Sequential substitutions in a nanobody directed at a RelE/ParE family toxin from Nitrobacteraceae

The target was a type II toxin-antitoxin system toxin of the RelE/ParE family, from Nitrobacteraceae.

Target sequence: MQLRYSRYVRSDLDTIWDTIAPHGVFTADAWLDKIEARFAQLLQFPYSAPIHSEIAANARALVVERWLVIYSVTSDSVDIIRVVDGARDLSRLDLPTD

Starting nanobody, the first working design: QVKLEESGGGSVQTGGSLRLTCAASGRTSSIRSTGWFRQAPGKEREFVSGIQKILGLTGYADSVKGRFTISRDNAKNTVDLQMNSLKPEDTAIYYCAAGRRYSSDWEESDFVYWGQGTQVTVSS

Folding the sequences together gives this model.
Amino acid sequence: MQLRYSRYVRSDLDTIWDTIAPHGVFTADAWLDKIEARFAQLLQFPYSAPIHSEIAANARALVVERWLVIYSVTSDSVDIIRVVDGARDLSRLDLPTD
Amino acid sequence: QVKLEESGGGSVQTGGSLRLTCAASGRTSSIRSTGWFRQAPGKEREFVSGIQKILGLTGYADSVKGRFTISRDNAKNTVDLQMNSLKPEDTAIYYCAAGRRYSSDWEESDFVYWGQGTQVTVSS
């Protein structure tokens, strides 16, 4: 079982860092560390977060305080799709075409 | 708050190999991209290779693809550059650099921490 990341995840994580860093660089680093640690947790417990079919078929969303880690599980991977603010309109998210 | 130290430089003949190591200390959790840059005498500093912390992306300059391999050891907080089939044009000072963001284009401006550099000399 391996982690895979959509093409949006790097930009999502940088956006989160950029949002927090004006209020404290150490706070921004700490939150990204927390979010990134949850990716490893999903390898261990891939079905621990509920299905959110309103986002996409077989999509799951893990809550990390104010953020959502949107992911899916295949036979050999946990695919991290997006990392977004939980207040965002999830019906408008760009998703990978594949 | 991040200190980078390069090691493993030296002199080698054409066709030889060297392994560079970049050791990071301090607030290393804030490093999301690590790269190797090099500067030959009289030339601008150029990107050689880079690696991202958790996204698995690696990058290589066209001039080193197939000859150099970058790898990361999270437990030791090190990033290694294995340099094989070395050529005289690889002669340069090699710098380790680190950034707090997941840069996709390996732009020098995204790297905010820099080591002092290690000399690599490849003789004919």
């Amino acid at each position: 079982m391996q982690l895979r990341y959509s093409r949006y995840v790097r930009s999502d994580l940088d956006t989160i860092w950029d949002t927090i860093a004006p209020h404290g660089v150490f706070t921004a680093d700490a939150w990204l560390d927390k979010i990134e640690a949850r990716f490893a947790q999903l390898l261990q417990f891939p079905y621990s977060a509920p299905i959110h079919s309103e986002i996409a078929a077989n999509a799951r969303a893990l809550v990390v305080e104010r953020w959502l880690v949107i992911y899916s599980v295949t036979s050999d991977s946990v695919d991290i799709i997006r990392v977004v603010d939980g207040a965002r309109d999830l019906s408008r998210l760009d998703l990978p075409t594949d | 708050q991040v200190k980078l130290e390069e090691s493993g430089g030296g002199s080698v003949q054409t066709g030889g190999s060297l392994r560079l190591t970049c050791a990071a200390s301090g607030r290393t959790s804030s490093i999301r991209s690590t790269g190797w840059f090099r500067q030959a005498p009289g030339k601008e500093r150029e990107f050689v290779s880079g690696i991202q912390k958790i996204l698995g992306l690696t990058g290589y300059a066209d001039s080193v693809k197939g000859r150099f391999t970058i790898s990361r050891d999270n437990a030791k907080n090190t990033v290694d550059l294995q340099m094989n089939s070395l050529k005289p044009e690889d002669t340069a000072i090699y710098y380790c650099a680190a950034g707090r963001r997941y840069s996709s284009d390996w732009e020098e401006s995204d790297f905010v921490y820099w080591g002092q550099g290690t000399q690599v000399t490849v003789s004919s």

Every structure and every verdict on binding below was computed from a predicted interface; none was measured. Residues are numbered sequentially along each chain, not by an antibody scheme.

The first variant carried R32K and I54R, in CDR1 and CDR2, and Y102H in CDR3. In the working design, R32 formed salt bridges with target D29, D33 and E36, hydrogen-bonded to the backbone of D29 and lay against L32. I54 touched E36 and F39. Y102 contacted R10, L13 and E36, with hydrogen bonds to E36 and, through its own backbone, to D14. Note on R32K, I54R and Y102H: predicted binding went down, by a large margin, and the working design was kept. The model did not place the variant reliably, so no new contacts could be read. One plausible factor is that I54R put a charge where a nonpolar side chain had met F39.

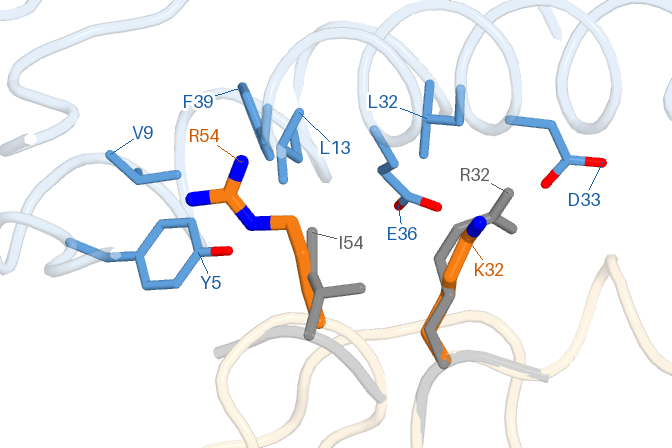
Close-up of I54R and R32K, the variant laid onto the earlier design's pose, with the old side chains in gray, the new ones in orange and target residues Y5, V9, L13, L32, D33, E36 and F39 in blue. Dashes in these pictures mark polar contacts in a single prediction; the discussion ignores those that don't recur across predictions.

The next variant combined R32K with Y102K and S104Y, both in CDR3. R32 and Y102 had the contacts just described, and S104 sat against target R10. What R32K, Y102K and S104Y did to predicted binding was weaken it greatly, and the working design stood. The new side chains had no dependable modelled position. Y102K probably contributed, since it exchanged an aromatic ring for a positive charge close to the target's own R10.

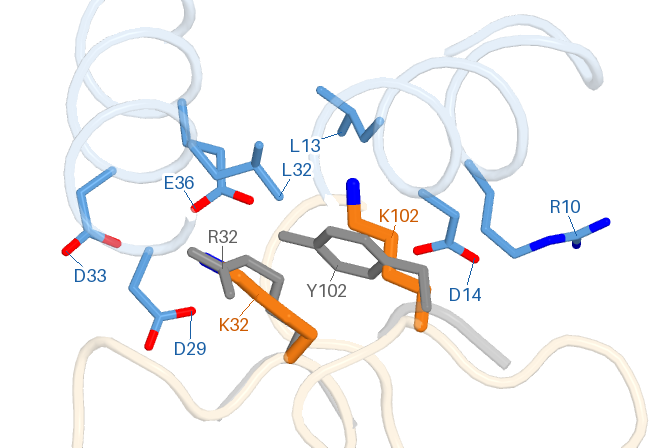
Close-up of Y102K and R32K, the variant laid onto the earlier design's pose, with target residues R10, L13, D14, D29, L32, D33 and E36.

S29N, Y102A and S103D were then introduced together. S29 had hydrogen-bonded to target D33, Y102 had its contacts with R10, L13, D14 and E36, and S103 was only marginally in contact with R10. For the binder carrying S29N, Y102A and S103D, association with the target was predicted to be strongly disfavored relative to the working design, which was retained. No trustworthy contacts were available for the variant. Alanine lacks both the ring and the hydroxyl of tyrosine, which may account for part of the loss.

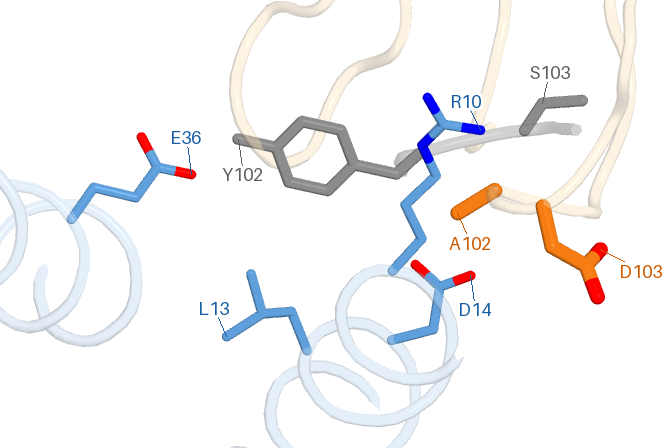
Close-up of Y102A and S103D with target residues R10, L13, D14 and E36.

R32F and I54V formed a two-residue variant. R32 supplied the salt bridges to target D29, D33 and E36, and I54 the contacts with E36 and F39. With R32F and I54V introduced, the predicted verdict for binding was impairment, and a large one; the working design did not change. The modelled interface was too uncertain to interpret. Phenylalanine has no charge with which to answer the three acidic residues, a likely reason for the drop.

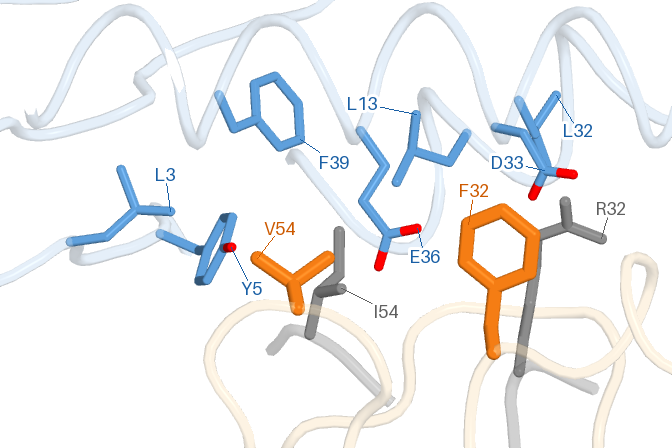
Close-up of R32F and I54V with target residues L3, Y5, L13, L32, D33, E36 and F39.

The next variant joined R27F and S29D in CDR1 to R101H in CDR3. R27 had made a salt bridge with target D29, S29 a hydrogen bond to D33, and R101 salt bridges with D14 and D18 as well as side-chain contact with D14. Predicted affinity following R27F, S29D and R101H, with the working design as reference, decreased sharply, and the variant was set aside. Its contacts could not be assigned with confidence. Together the substitutions made the binder less positive opposite an acidic surface, which would be expected to hurt.

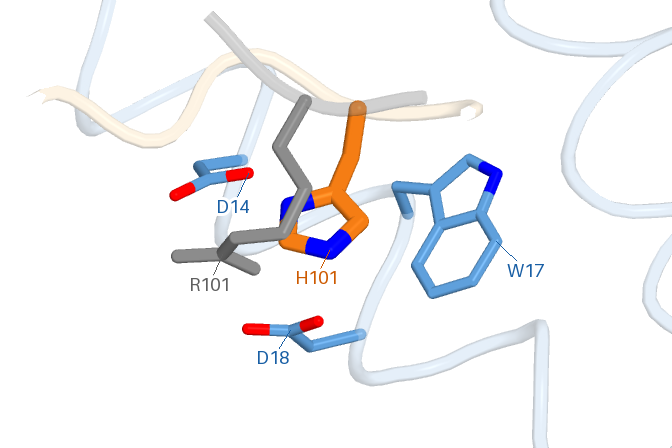
Close-up of R101H with target residues D14, W17 and D18.

R100Y and S104T were both in CDR3. R100 had touched target W17 and V25 and formed a salt bridge with D29, while S104 rested against R10. Note on R100Y and S104T: predicted binding went up, and this variant became the working design. Y100 kept its contact with W17 but lost those with V25 and D29, and T104 had no steady contact. S103 now hydrogen-bonded to D14, partly through its backbone, whereas S29 and R32 lost their bonds to D33 and S30 its contact with D29. An aromatic residue beside W17 may suit the site better than a charged one, although the pair was not separated.

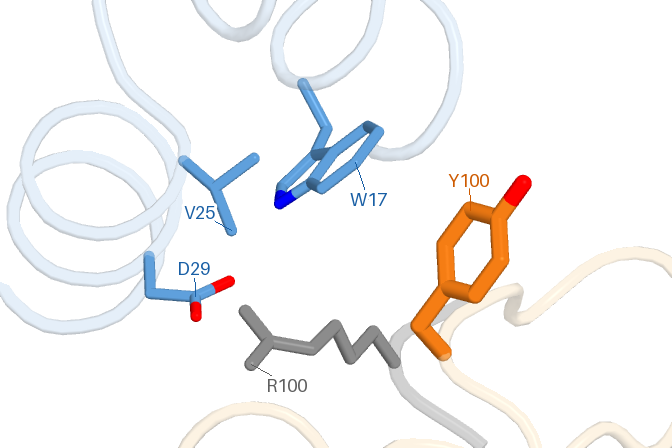
Close-up of R100Y with target residues W17, V25 and D29.

I54L and R101K came next. In the new working design I54 touched only target E36, and R101 still contacted D14 and paired with D14 and D18. What I54L and R101K did to predicted binding was weaken it greatly, so the working design remained. L54 still touched E36. K101 reached D14 and W17 but kept only the salt bridge with D18. R32 gained bonds to E36 and the backbone of D29, while R27 lost F26, K53 its salt bridge with D33, and S103 its backbone hydrogen bond to D14. These mixed changes do not explain so large a drop.

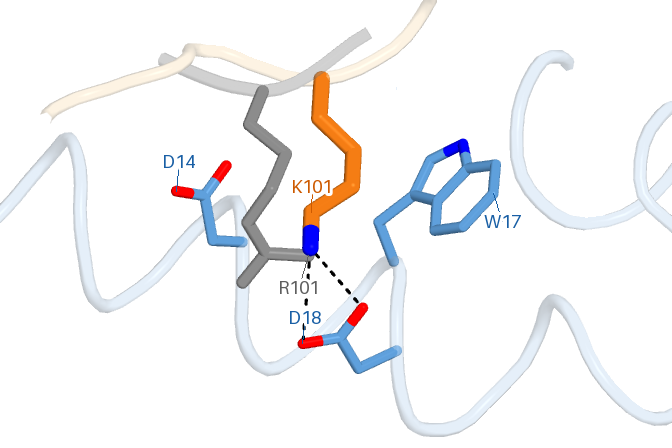
Close-up of R101K with target residues D14, W17 and D18.

I54F, R101I and Y102G were tested together, at positions that had contacted target E36 (I54), D14 and D18 (R101), and R10, L13, D14 and E36 (Y102). For the binder carrying I54F, R101I and Y102G, association was predicted to be strongly disfavored relative to the working design, which was kept. No reliable placement emerged. Isoleucine cannot form salt bridges and glycine has no side chain, so the loss of polar and aromatic contacts is a reasonable inference.

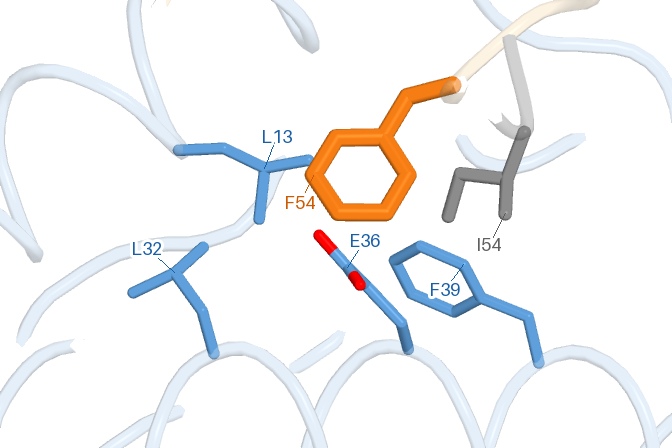
Close-up of I54F, the variant laid onto the earlier design's pose, with target residues L13, L32, E36 and F39.

R32N and S103N followed. R32 now formed a salt bridge with target D29 and touched L32, and S103 made its hydrogen bonds to D14. With R32N and S103N introduced, the predicted verdict for binding was severe impairment, and the working design was unchanged. The variant's contacts were unresolved. Asparagine is polar but neutral and shorter than arginine, so loss of the charge pairing at position 32 may have mattered.

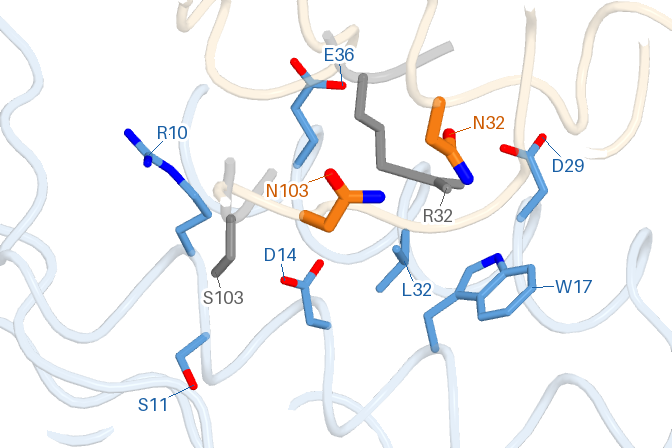
Close-up of S103N and R32N with target residues R10, S11, D14, W17, D29, L32 and E36.

S30N was paired with Y102F. S30 was at most loosely in contact with target D29, while Y102 kept its contacts with R10, L13 and E36 and its hydrogen bonds to D14 and E36. Predicted affinity following S30N and Y102F, with the working design as reference, decreased by a wide margin, and the variant was not adopted. The model offered no firm pose. Phenylalanine retains the ring but lacks the hydroxyl, so a lost hydrogen bond to E36 is a possible cause.

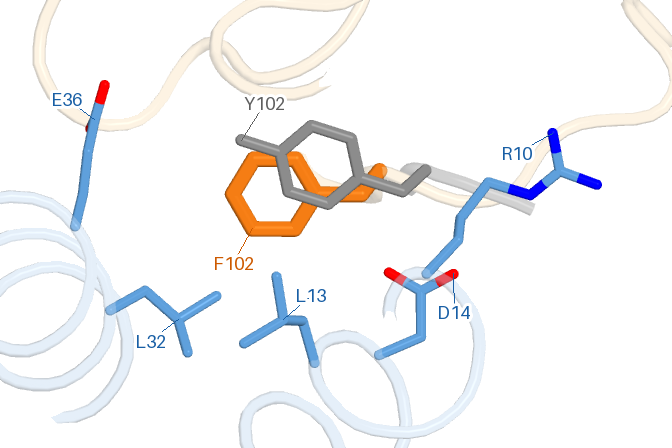
Close-up of Y102F with target residues R10, L13, D14, L32 and E36.

S29R, R32W and R101S moved one arginine into CDR1 and removed two others. S29 had only slight contact with target D29 and D33, R32 paired with D29 and touched L32, and R101 paired with D14 and D18. Note on S29R, R32W and R101S: predicted binding went down heavily, and the working design was retained. Nothing definite could be read from the modelled contacts. The added charge at position 29 apparently did not make up for the charges removed at 32 and 101.

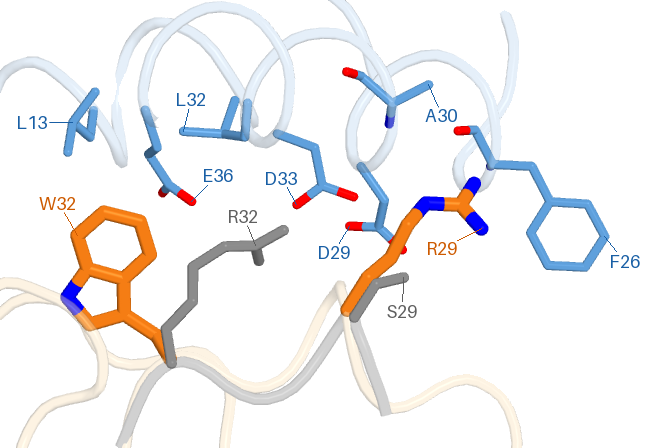
Close-up of R32W and S29R, the variant laid onto the earlier design's pose, with target residues L13, F26, D29, A30, L32, D33 and E36.

I54L and L55F in CDR2 were combined with S103P in CDR3. I54 touched target E36; L55 lay against Y5, V9, R10 and L13; S103 hydrogen-bonded to D14. What I54L, L55F and S103P did to predicted binding was strengthen it, and the variant became the working design. L54 now met Y5, E36 and F39, and F55 kept all four earlier neighbors. P103 lost the bonds to D14, but R27 and S29 gained bonds to D33 and S30 one to D29, while R27 lost F26 and K53 its salt bridge with D33. Greater nonpolar contact from CDR2 is a likely contributor, though the three were not tested apart.

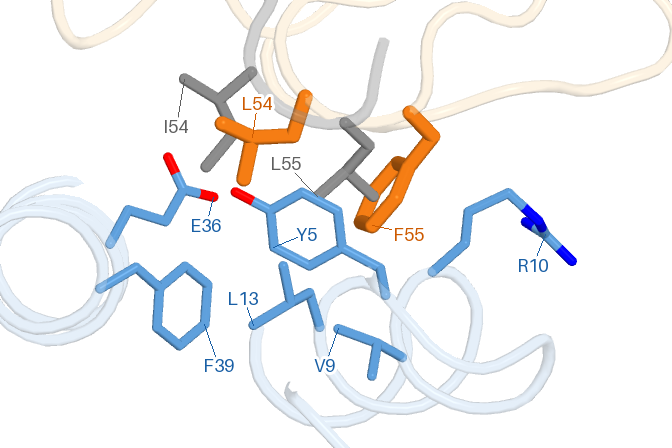
Close-up of L55F and I54L with target residues Y5, V9, R10, L13, E36 and F39.

The next variant contained L54H, Y100R and Y102W. L54 had touched target Y5, E36 and F39, Y100 had touched W17, V25 and D29, and Y102 had contacted R10 and L13, with backbone hydrogen bonds to R10 and D14 and another hydrogen bond to E36. For the binder carrying L54H, Y100R and Y102W, association was predicted to be plainly disfavored relative to the working design, which stayed in place. H54 gained hydrogen bonds to Y5 and E36 but lost F39, and R100 touched only W17. W102 met R10, L13 and L32 without any hydrogen bond. R32 gained D33 and E36, while S30 lost its bond to D29 and R101 its side-chain contact with D14. The lost hydrogen bonds at position 102 may have outweighed the gains.

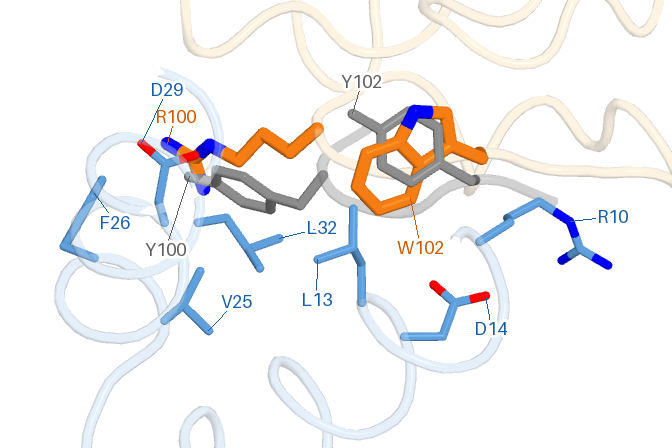
Close-up of Y102W and Y100R with target residues R10, L13, D14, V25, F26, D29 and L32.

S30T, L54Y and T104L were introduced at positions where S30 hydrogen-bonded to target D29, L54 touched Y5, E36 and F39, and T104 lay against R10. With S30T, L54Y and T104L introduced, the predicted verdict for binding was strong impairment, and the working design was kept. No new contacts could be trusted. Tyrosine is bulkier than leucine and may have fitted poorly at position 54, but the cause was not isolated.

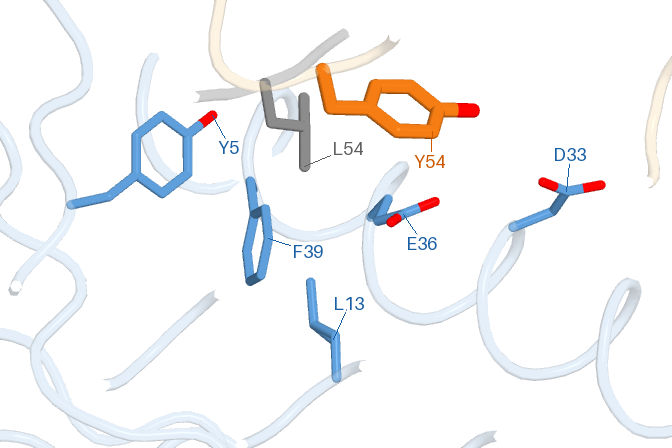
Close-up of L54Y with target residues Y5, L13, D33, E36 and F39.

S33Q in CDR1 was combined with R101K and E107K in CDR3. S33 and E107 had no steady contact with the target. R101 touched D14 and W17 and formed salt bridges with D14 and D18. Predicted affinity following S33Q, R101K and E107K, with the working design as reference, increased, and the variant was carried forward. K101 still touched D14 and W17 and kept the D18 salt bridge, but not the one with D14. Y102 gained side-chain contact with E36; Q33 and K107 remained without steady contact. Replacing a negative charge with a positive one at position 107 may favor approach to an acidic surface, though the contacts do not show this.

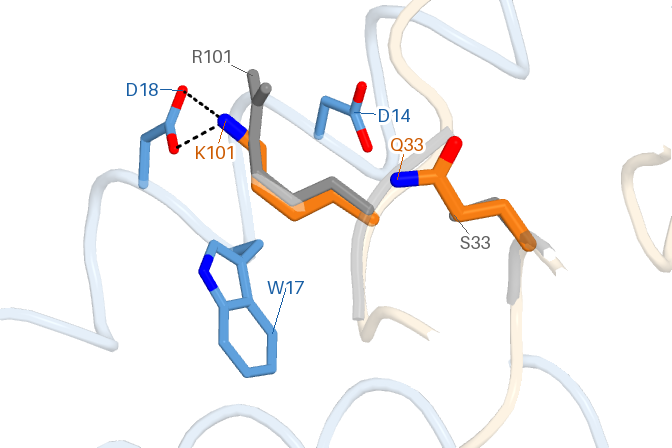
Close-up of R101K and S33Q with target residues D14, W17 and D18.

R32S, Y100Q and K101R followed. R32 paired with target D29 and E36, hydrogen-bonded to the backbone of D29 and touched L32; Y100 met W17, V25 and D29; K101 had the contacts just given. Note on R32S, Y100Q and K101R: predicted binding went down by a large margin, and the working design was unaltered. The modelled pose was not dependable. Serine is short and uncharged, and glutamine has no aromatic ring, so both charge pairing and contact with W17 were probably reduced.

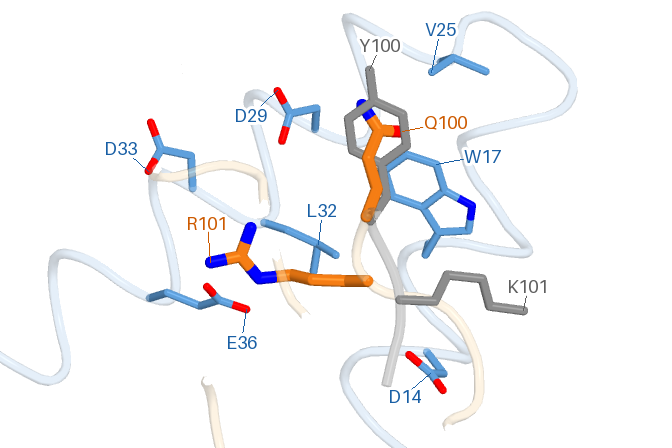
Close-up of Y100Q and K101R, the variant laid onto the earlier design's pose, with target residues D14, W17, V25, D29, L32, D33 and E36.

S30H, R32M and Q52W were introduced together. S30 hydrogen-bonded to target D29, R32 had its bonds to D29 and E36, and Q52 had only fleeting contact with R10. What S30H, R32M and Q52W did to predicted binding was weaken it greatly, leaving the working design in place. Its new contacts could not be established. Methionine can offer nonpolar contact but no charge, a likely handicap opposite D29 and E36.

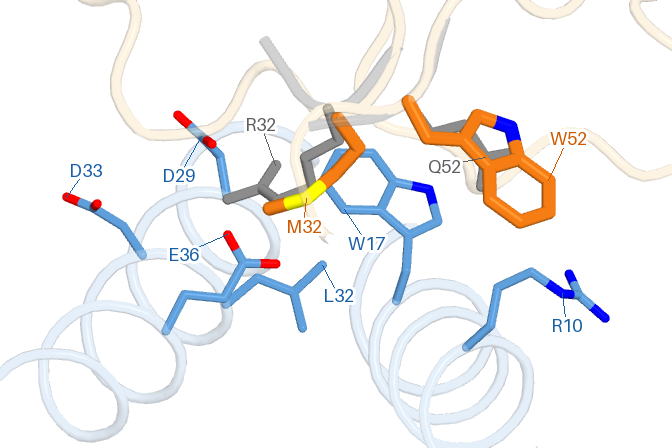
Close-up of R32M and Q52W, the variant laid onto the earlier design's pose, with target residues R10, W17, D29, L32, D33 and E36.

The best design overall was therefore the one that introduced S33Q, R101K and E107K, and it was predicted to bind far better than the starting nanobody, with moderate confidence in its interface: QVKLEESGGGSVQTGGSLRLTCAASGRTSSIRQTGWFRQAPGKEREFVSGIQKLFGLTGYADSVKGRFTISRDNAKNTVDLQMNSLKPEDTAIYYCAAGYKYPTDWKESDFVYWGQGTQVTVSS

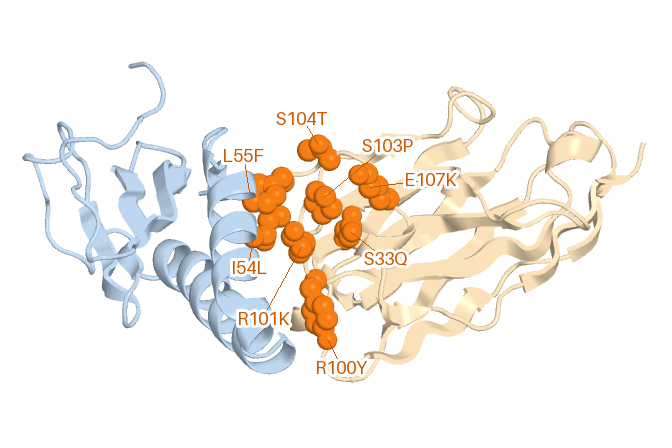
The whole final complex, with the target in pale blue, the binder in pale orange and the side chains that differ from the start as orange spheres.

Taken together, the predictions favor a binder that presents positive charge to the target's acidic helical residues and nonpolar or aromatic side chains to the surfaces between them. At position 32 they favor arginine, which pairs with D29 and E36; every variant with lysine, phenylalanine, asparagine, tryptophan, serine or methionine there fell far behind, though always with other substitutions. R27 and K53 add salt bridges, K53 never having been varied. Small S29 and S30 supply hydrogen bonds to D33 and D29, and no replacement tried at either was carried forward.

At position 102 tyrosine is favored for combining an aromatic ring with hydrogen bonding; histidine, lysine, alanine, glycine, phenylalanine and tryptophan all appeared in losing variants. Position 100 appears to want tyrosine near W17, since variants with arginine or glutamine lost ground. Position 101 needs a positive charge near D14 and D18, but the choice between lysine and arginine depended on context: R101K appeared in one losing and one winning variant. I54L did likewise, so leucine at 54 is best judged alongside F55, with which it contacts Y5, F39 and neighboring residues. The predictions advise against charged, polar or bulkier aromatic replacements at 54, and against giving up positive charge at 32 or 101. Because substitutions were always made in groups, these preferences are inferences about positions, not isolated effects.